The binder covers a stretch of β-strands and neighbouring loops on a DUF3224 domain-containing protein from Aquimonas. This surface mixes nonpolar and aromatic side chains with scattered charges. The binder is a 67-residue miniprotein with two helices and short strands between them.

Target sequence: MRQPDGSRTFSADDAFRFAMRASALAVMLCAGAAMPARAADRPLKDSEMKTISGRFEVKLTPEPGELDAEGIASFRLDKRYEGALTAEAKGLMTAHHATIAGSAGYVAIERVRGTLDGRSGSFVLQHNGLMWGETRQLSIEVIPDSAEGELAGLRGRMGIRIEDGAHFYDFEYSLPTQ

Starting binder: MKELIKKIKKKFQILMLVMFGGGQTSKKGSKIKEEDDDIYYYNPTEEEFKEAQKELAELLKKLRKLQ

Modelled complex:
Amino acid sequence: MRQPDGSRTFSADDAFRFAMRASALAVMLCAGAAMPARAADRPLKDSEMKTISGRFEVKLTPEPGELDAEGIASFRLDKRYEGALTAEAKGLMTAHHATIAGSAGYVAIERVRGTLDGRSGSFVLQHNGLMWGETRQLSIEVIPDSAEGELAGLRGRMGIRIEDGAHFYDFEYSLPTQ
Amino acid sequence: MKELIKKIKKKFQILMLVMFGGGQTSKKGSKIKEEDDDIYYYNPTEEEFKEAQKELAELLKKLRKLQ
Repeated sequence: MRQPDGSRTFSADDAFRFAMRASALAVMLCAGAAMPARAADRPLKDSEMKTISGRFEVKLTPEPGELDAEGIASFRLDKRYEGALTAEAKGLMTAHHATIAGSAGYVAIERVRGTLDGRSGSFVLQHNGLMWGETRQLSIEVIPDSAEGELAGLRGRMGIRIEDGAHFYDFEYSLPTQ
Repeated sequence: MKELIKKIKKKFQILMLVMFGGGQTSKKGSKIKEEDDDIYYYNPTEEEFKEAQKELAELLKKLRKLQ
């Protein structure tokens, strides 16, 4: 994939058409079978949640863009999770810092691919972060129905701690048949 | 203009690693690991973090005056 300005070898329309072909096949195959329960259709109960913790590393790479002048910065993110969640993640972050020191926010989407408690698959996390003054808010949640493979039906949320210069996650999650 | 934007993005990149951890800081000094313009981590004290935020805010004010 070429990186220079103003040139694209693969359009969003091409990606959409490719995905539509795969989706059409899935629809045909599902016509005669019972539809599986969706993750969002089942209640999430605290007694069904499991919490795991581990370390992760994160790398942010700035992306040049037209929105820099609007105060909207974009970054690619790459993460490596270790422990009960052993996975790599790739994603995008969009952020803004105001001209008042310490007022900032970001959103991010990352796909996590690897193993969770020995189950292989992937899932997508959504980040929402805000800070101003002494207030800091961060939520990181699994997008319902985003999980694939042995992780299908995964629900969860992630917290982050920093200890001794290292990043740690606390991942609270459930699966349909734990 | 290009130089200012580059400086802003570098400073912002550094601060975003702290925001990625929910704005948490440490009692020890900061540590930066860099590789090919990528920054792996930045873990400042609260005071270092606030000073970096002030510096970024001032750079952003300069940018707005030039626009």

All structures here are computed, and each change in binding is a model's estimate rather than a measurement. Each variant is compared with the reference, the best design up to that point.

Is predicted binding lost with G21->Q and K33->E? G21, in the binder's first helix, only grazes target L138, I160 and I162, while K33, in the first strand, has no lasting contact. No, it improves, and this variant becomes the reference. Q21 rests against target V58 and H167, and E33 stays clear of the target. The glutamine may fill space that glycine leaves empty, though the two substitutions are not tested apart.

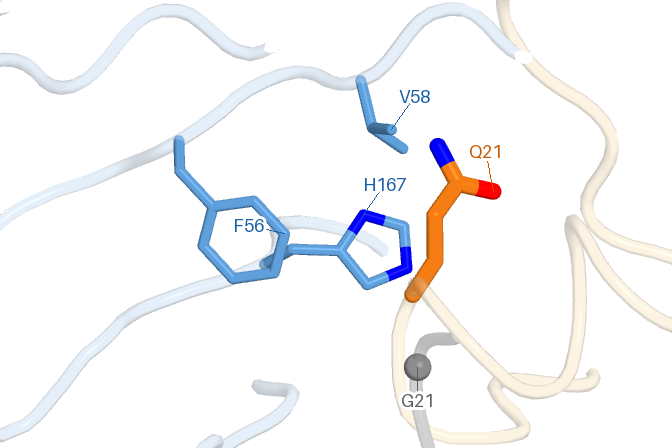
G21->Q near target F56, V58 and H167, with the old binder overlaid on the new pose, the old residue gray, the new one orange and target residues blue. Here and below, any dashes link polar atoms that lie close in one sampled model; the text counts only contacts that most of the models share.

Suppose G23->W and E46->K are present. Is the design expected to bind more poorly? In the reference, neither G23, in the loop after the first helix, nor E46, in the second helix, holds a steady contact. Yes, the model predicts a poorer binder. W23 lies against target H167 and forms a backbone hydrogen bond with it, while K46 finds no partner. The pose shifts, and binder M19 loses target Y106, G129 and L130, which may outweigh the new contact.

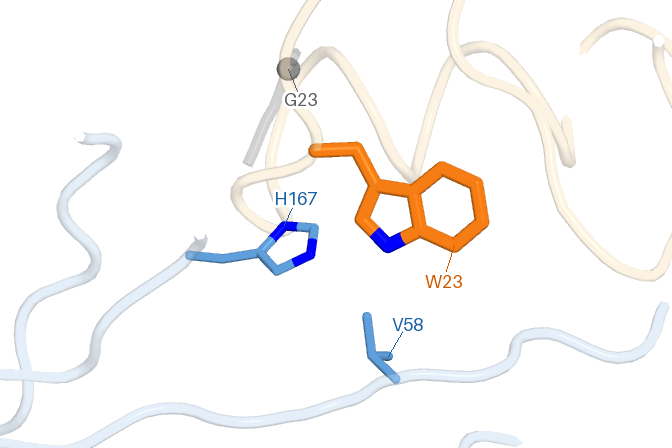
G23->W near target V58 and H167, with the old binder overlaid on the new pose.

Does F20->L strengthen, weaken or preserve predicted binding? F20, in the first helix, sits among target V58, L77, K79, M93, Y106 and H127. It strengthens it greatly, by this estimate, and joins the reference. L20 keeps target L77, M93 and Y106 and adds L60, while binder Q13 and Y41 gain contacts and N43 hydrogen-bonds to target H167. The smaller side chain probably fits this largely nonpolar pocket better, letting its neighbours settle.

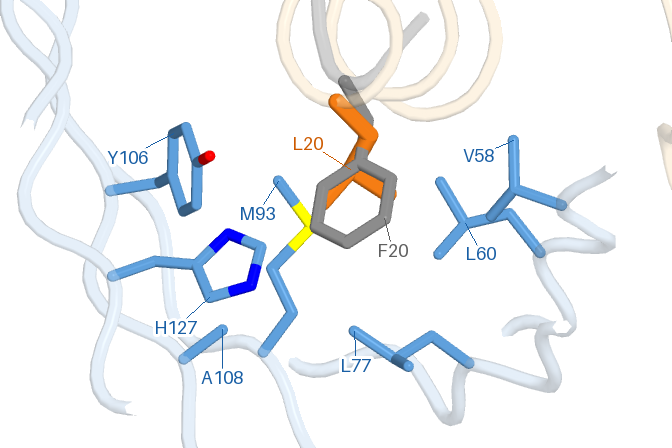
F20->L among target V58, L60, L77, M93, Y106, A108 and H127.

Does F12->N leave modelled binding intact? F12, also in the first helix, leans on target A73, A95, H96 and H97. Yes, and it improves it, so N12 is carried forward. The asparagine only brushes target A73, F75 and H97, but binder K9 now reaches A73, and Y41 reaches I162 and A166. Binder L17 and Q21 give up some packing. The contacts offer no clear explanation, although removing the ring may relieve crowding.

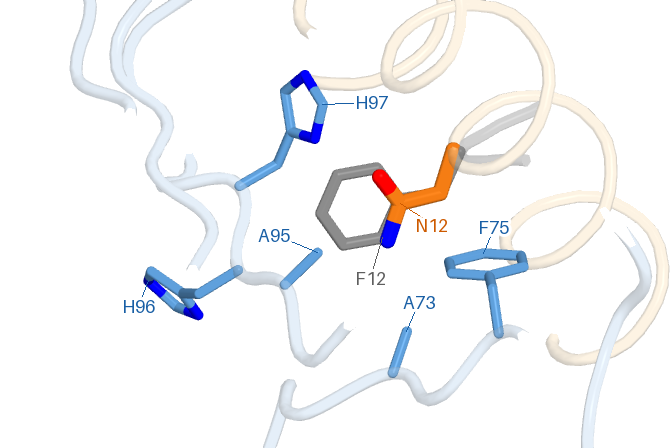
F12->N beside target A73, F75, A95, H96 and H97.

Is predicted binding lost with K50->H? K50, in the second helix, forms a salt bridge with target E134. No, it is preserved, and the reference keeps its lysine. H50 gives up the bridge and just grazes target R136. This charge pair seems to contribute little, as is common where water competes for both partners.

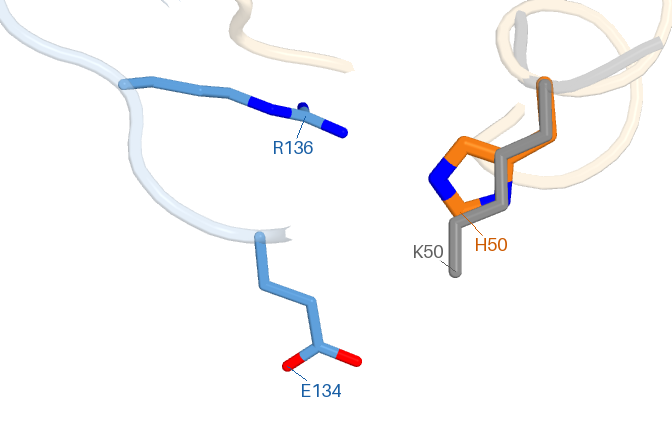
K50->H near target E134 and R136.

Suppose the binder carries G23->D and Q67->M. Is it predicted to bind more poorly? In the current reference, G23 hydrogen-bonds through its backbone to target R136, and the terminal Q67 bonds to the backbone of target A69. Yes, much more poorly. D23 forms a salt bridge with R136 and M67 touches A69, but both hydrogen bonds disappear, and binder M19 loses target A104 and L130. The loop may need glycine's flexibility, though either substitution could be responsible.

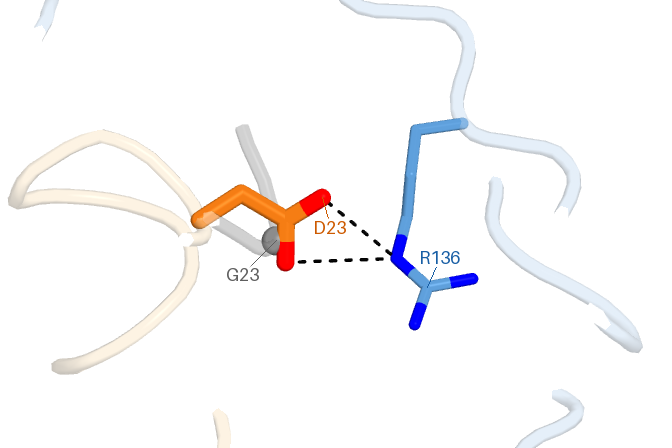
G23->D next to target R136.

What is the best estimate for L56->S: stronger, weaker or unchanged binding? L56, in the second helix, lies against target H97. Much weaker, by this estimate. S56 hydrogen-bonds to H97, while binder M19 and Y41 lose contacts elsewhere. A small polar group is probably a poor replacement for leucine's broad contact with the ring, and serine also favors helices less.

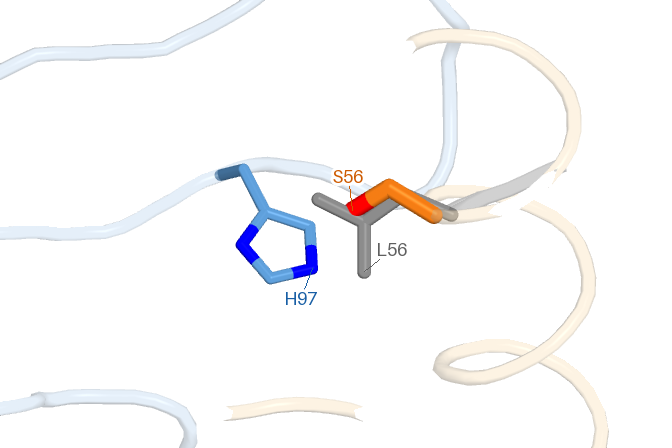
L56->S beside target H97.

Do M16->Q and Q24->V leave predicted binding intact? M16, in the first helix, nestles against target M93, A95 and Y106. Q24, in the following loop, touches target I162 and hydrogen-bonds to the backbone of I160. No, the pair impairs it severely. Q16 keeps M93 and A95 but loses Y106, and V24 only skims R136 and I162. Both a polar amide in a nonpolar patch and a missing hydrogen bond could be costly, and this variant cannot separate them.

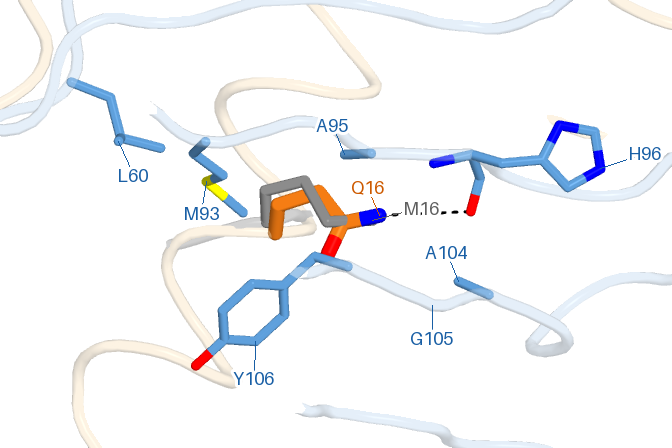
M16->Q among target L60, M93, A95, H96, A104, G105 and Y106.

Is modelled binding lost with M19->D and Q21->F? In the first helix, M19 spans target A104, G105, Y106, G129, L130 and M131, while Q21 touches I162 and hydrogen-bonds to H167. Yes, it declines. F21 spreads over target F56, I160, R161, I162 and H167, but D19 retains only M131, and binder L20 loses most of its pocket. A short, charged side chain likely suits methionine's site poorly, although the new ring could also displace L20.

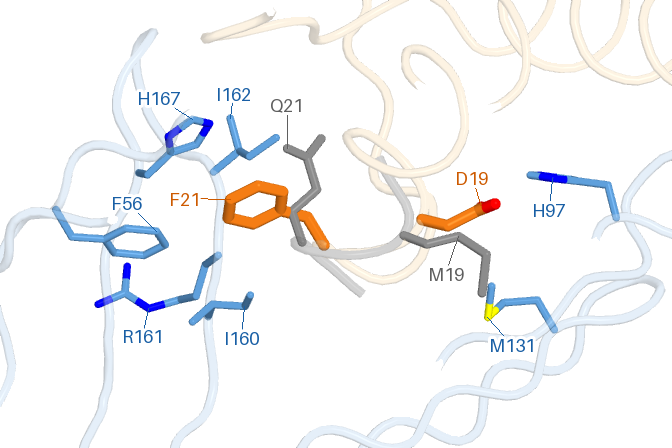
M19->D and Q21->F with target F56, H97, M131, I160, R161, I162 and H167.

Suppose G23->W is present on its own, replacing the glycine whose backbone bonds to target R136. Is the design expected to become a poorer binder? Yes, a far poorer one in the model. W23 covers target M131, R136 and L138, but the backbone bond is gone, and binder M19 and L20 both shed contacts. Every variant that puts a side chain here fares worse, suggesting that the loop needs glycine's small size or backbone freedom.

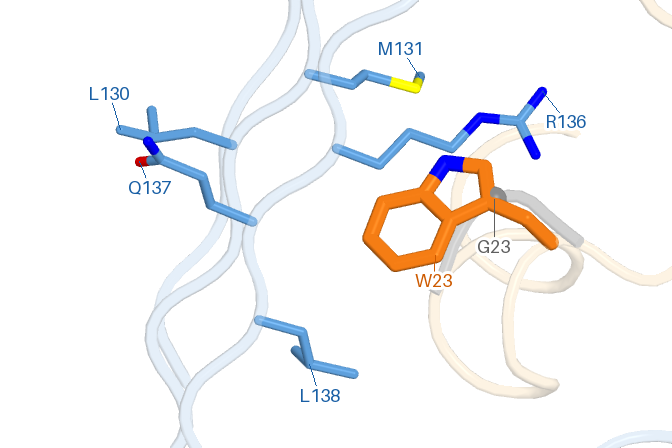
G23->W near target L130, M131, R136, Q137 and L138.

Is D37->Q estimated to strengthen, weaken or preserve binding? D37, in the loop before the binder's second strand, touches target P62. It weakens it, by this estimate. Q37 still touches P62, and binder D38 gains a salt bridge with target K59, while M19 and Y41 lose some packing. The local contacts do not explain the decline, but aspartate often stabilizes turns and may help position the strand.

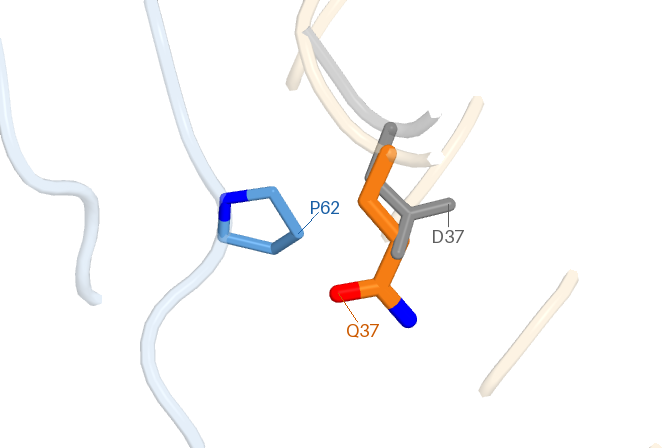
D37->Q beside target P62.

Does M16->F, replacing the methionine that meets target M93, A95 and Y106, leave predicted binding intact? Yes, essentially untouched, and the reference keeps M16. F16 holds those partners and adds target H96, H97, A104 and G105, while binder Q24 loses I162. The site appears to accept either large nonpolar side chain, with no reward for the wider footprint.

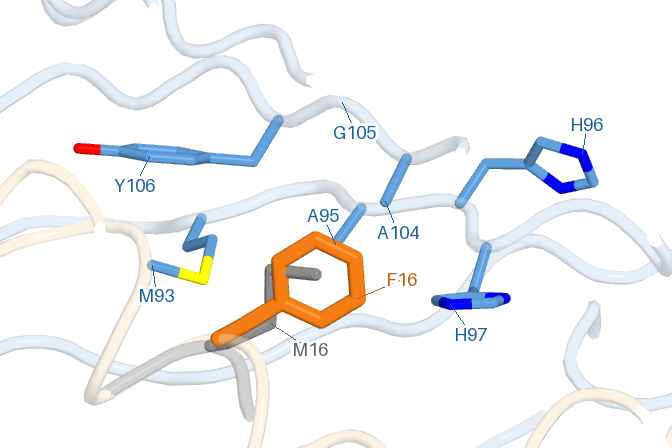
M16->F among target M93, A95, H96, H97, A104, G105 and Y106.

Is predicted binding lost with Q13->E? Q13, in the first helix, touches target L60 and F75 and hydrogen-bonds to the backbone of that leucine. Yes, it falls sharply. E13 lies against P62 and F75 without the bond, and binder K9 loses its hold on target E63, A73 and F75. Glutamate has nearly the same shape, but it probably fails to replace the amide as a hydrogen-bond donor, and it brings a charge into nonpolar surroundings.

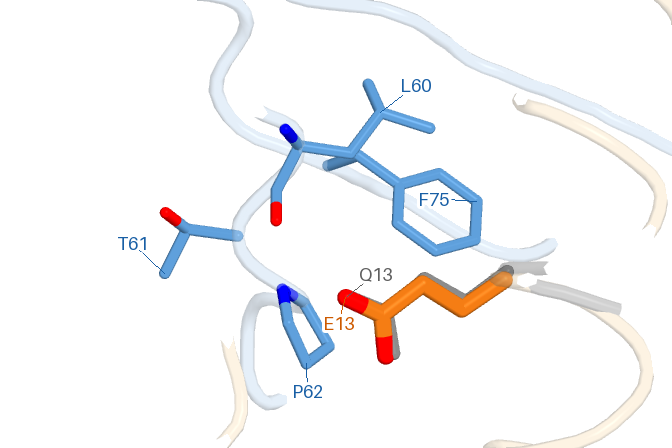
Q13->E near target L60, T61, P62 and F75.

Suppose Y41->G is present. Is weaker binding predicted? Y41, in the second strand, rests on target I162, G165, A166 and H167. Yes, far weaker. G41 makes only a glancing contact with target V58, and binder Q13, L20 and D38 each lose a packing partner. The ring likely anchors the strand against the target, and glycine may also make the strand itself less stable.

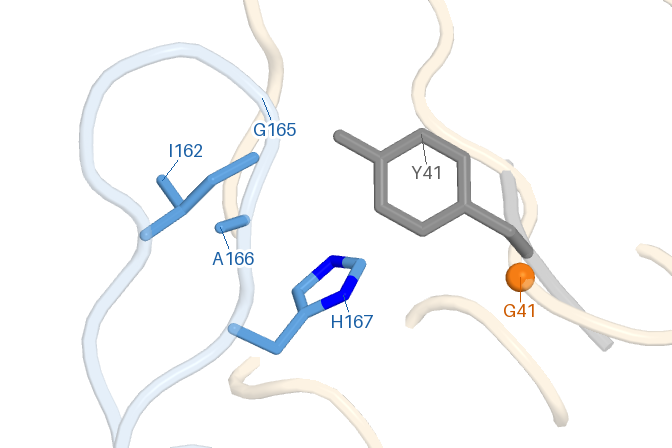
Y41->G near target I162, G165, A166 and H167.

Does the model expect Q24->R to strengthen, weaken or preserve binding? The loop residue Q24 touches target I162 and bonds to the backbone of I160. It weakens it greatly, by this estimate. R24 keeps I162 but loses the hydrogen bond, and binder Y41 slips off target I162 and A166. Neither valine nor arginine reproduces this bond, so glutamine's length and neutral amide both seem to matter.

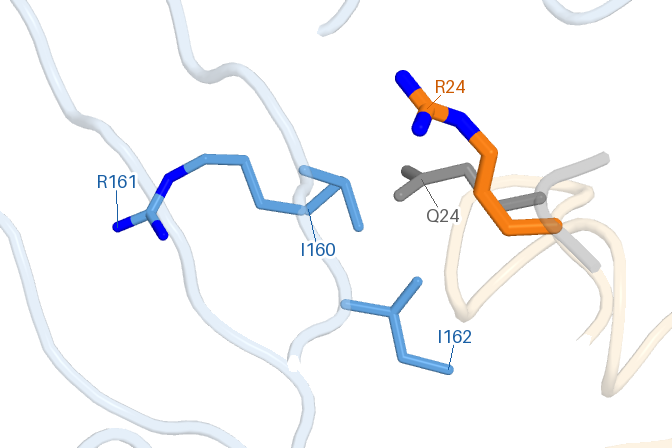
Q24->R beside target I160, R161 and I162.

Do L20->I and T25->S leave modelled binding intact? L20 occupies the pocket of target L60, L77, M93 and Y106, while T25, in the loop, lightly brushes R136. No, they impair it heavily. I20 trades target L77 for V58, S25 has no steady partner, and binder K9, Q13 and M19 lose contacts. Isoleucine branches closer to the backbone and may seat the helix differently, though a contribution from T25->S cannot be excluded.

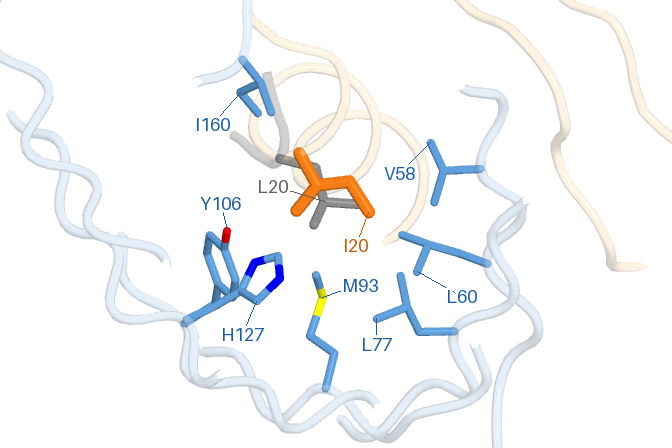
L20->I among target V58, L60, L77, M93, Y106, H127 and I160.

The best design overall carries G21->Q, K33->E, F20->L and F12->N. It is predicted to bind far better than the starting binder, and its modelled interface is confident.

Final binder: MKELIKKIKKKNQILMLVMLQGGQTSKKGSKIEEEDDDIYYYNPTEEEFKEAQKELAELLKKLRKLQ

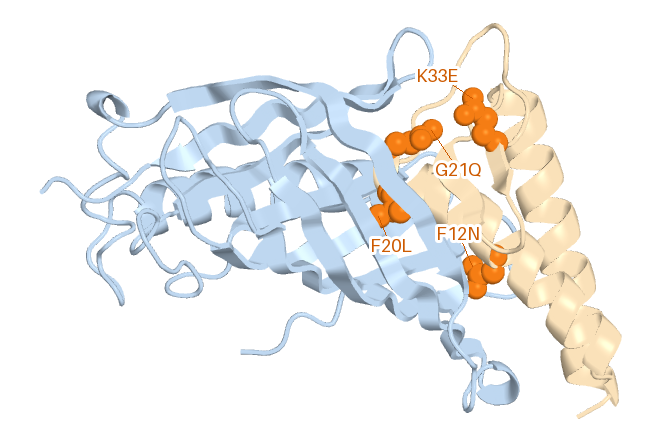
The final complex, with the target pale blue, the binder pale orange and the side chains that differ from the start as orange spheres.

For this target, the predictions favor a first helix with well-fitted nonpolar side chains. Leucine at binder position 20 suits the pocket of target L60, L77, M93 and Y106 better than phenylalanine, and possibly better than isoleucine. Position 16 accepts methionine or phenylalanine, and M19 covers the patch from target A104 to M131, although its replacement is tested only in a pair. At position 12, the smaller asparagine is preferred to phenylalanine.

Around this core, the model favors glutamines at binder positions 13 and 24 that bond to the target's backbone, and probably another at 21, facing target H167. It also prefers glycine at 23, aspartate at 37, tyrosine at 41 against target I162 and G165 to H167, and leucine at 56 against target H97. The salt bridge from binder K50 appears dispensable. The predictions argue against adding a side chain at 23, replacing the glutamines at 13 or 24 with charged residues, and shrinking the side chains at 41 or 56.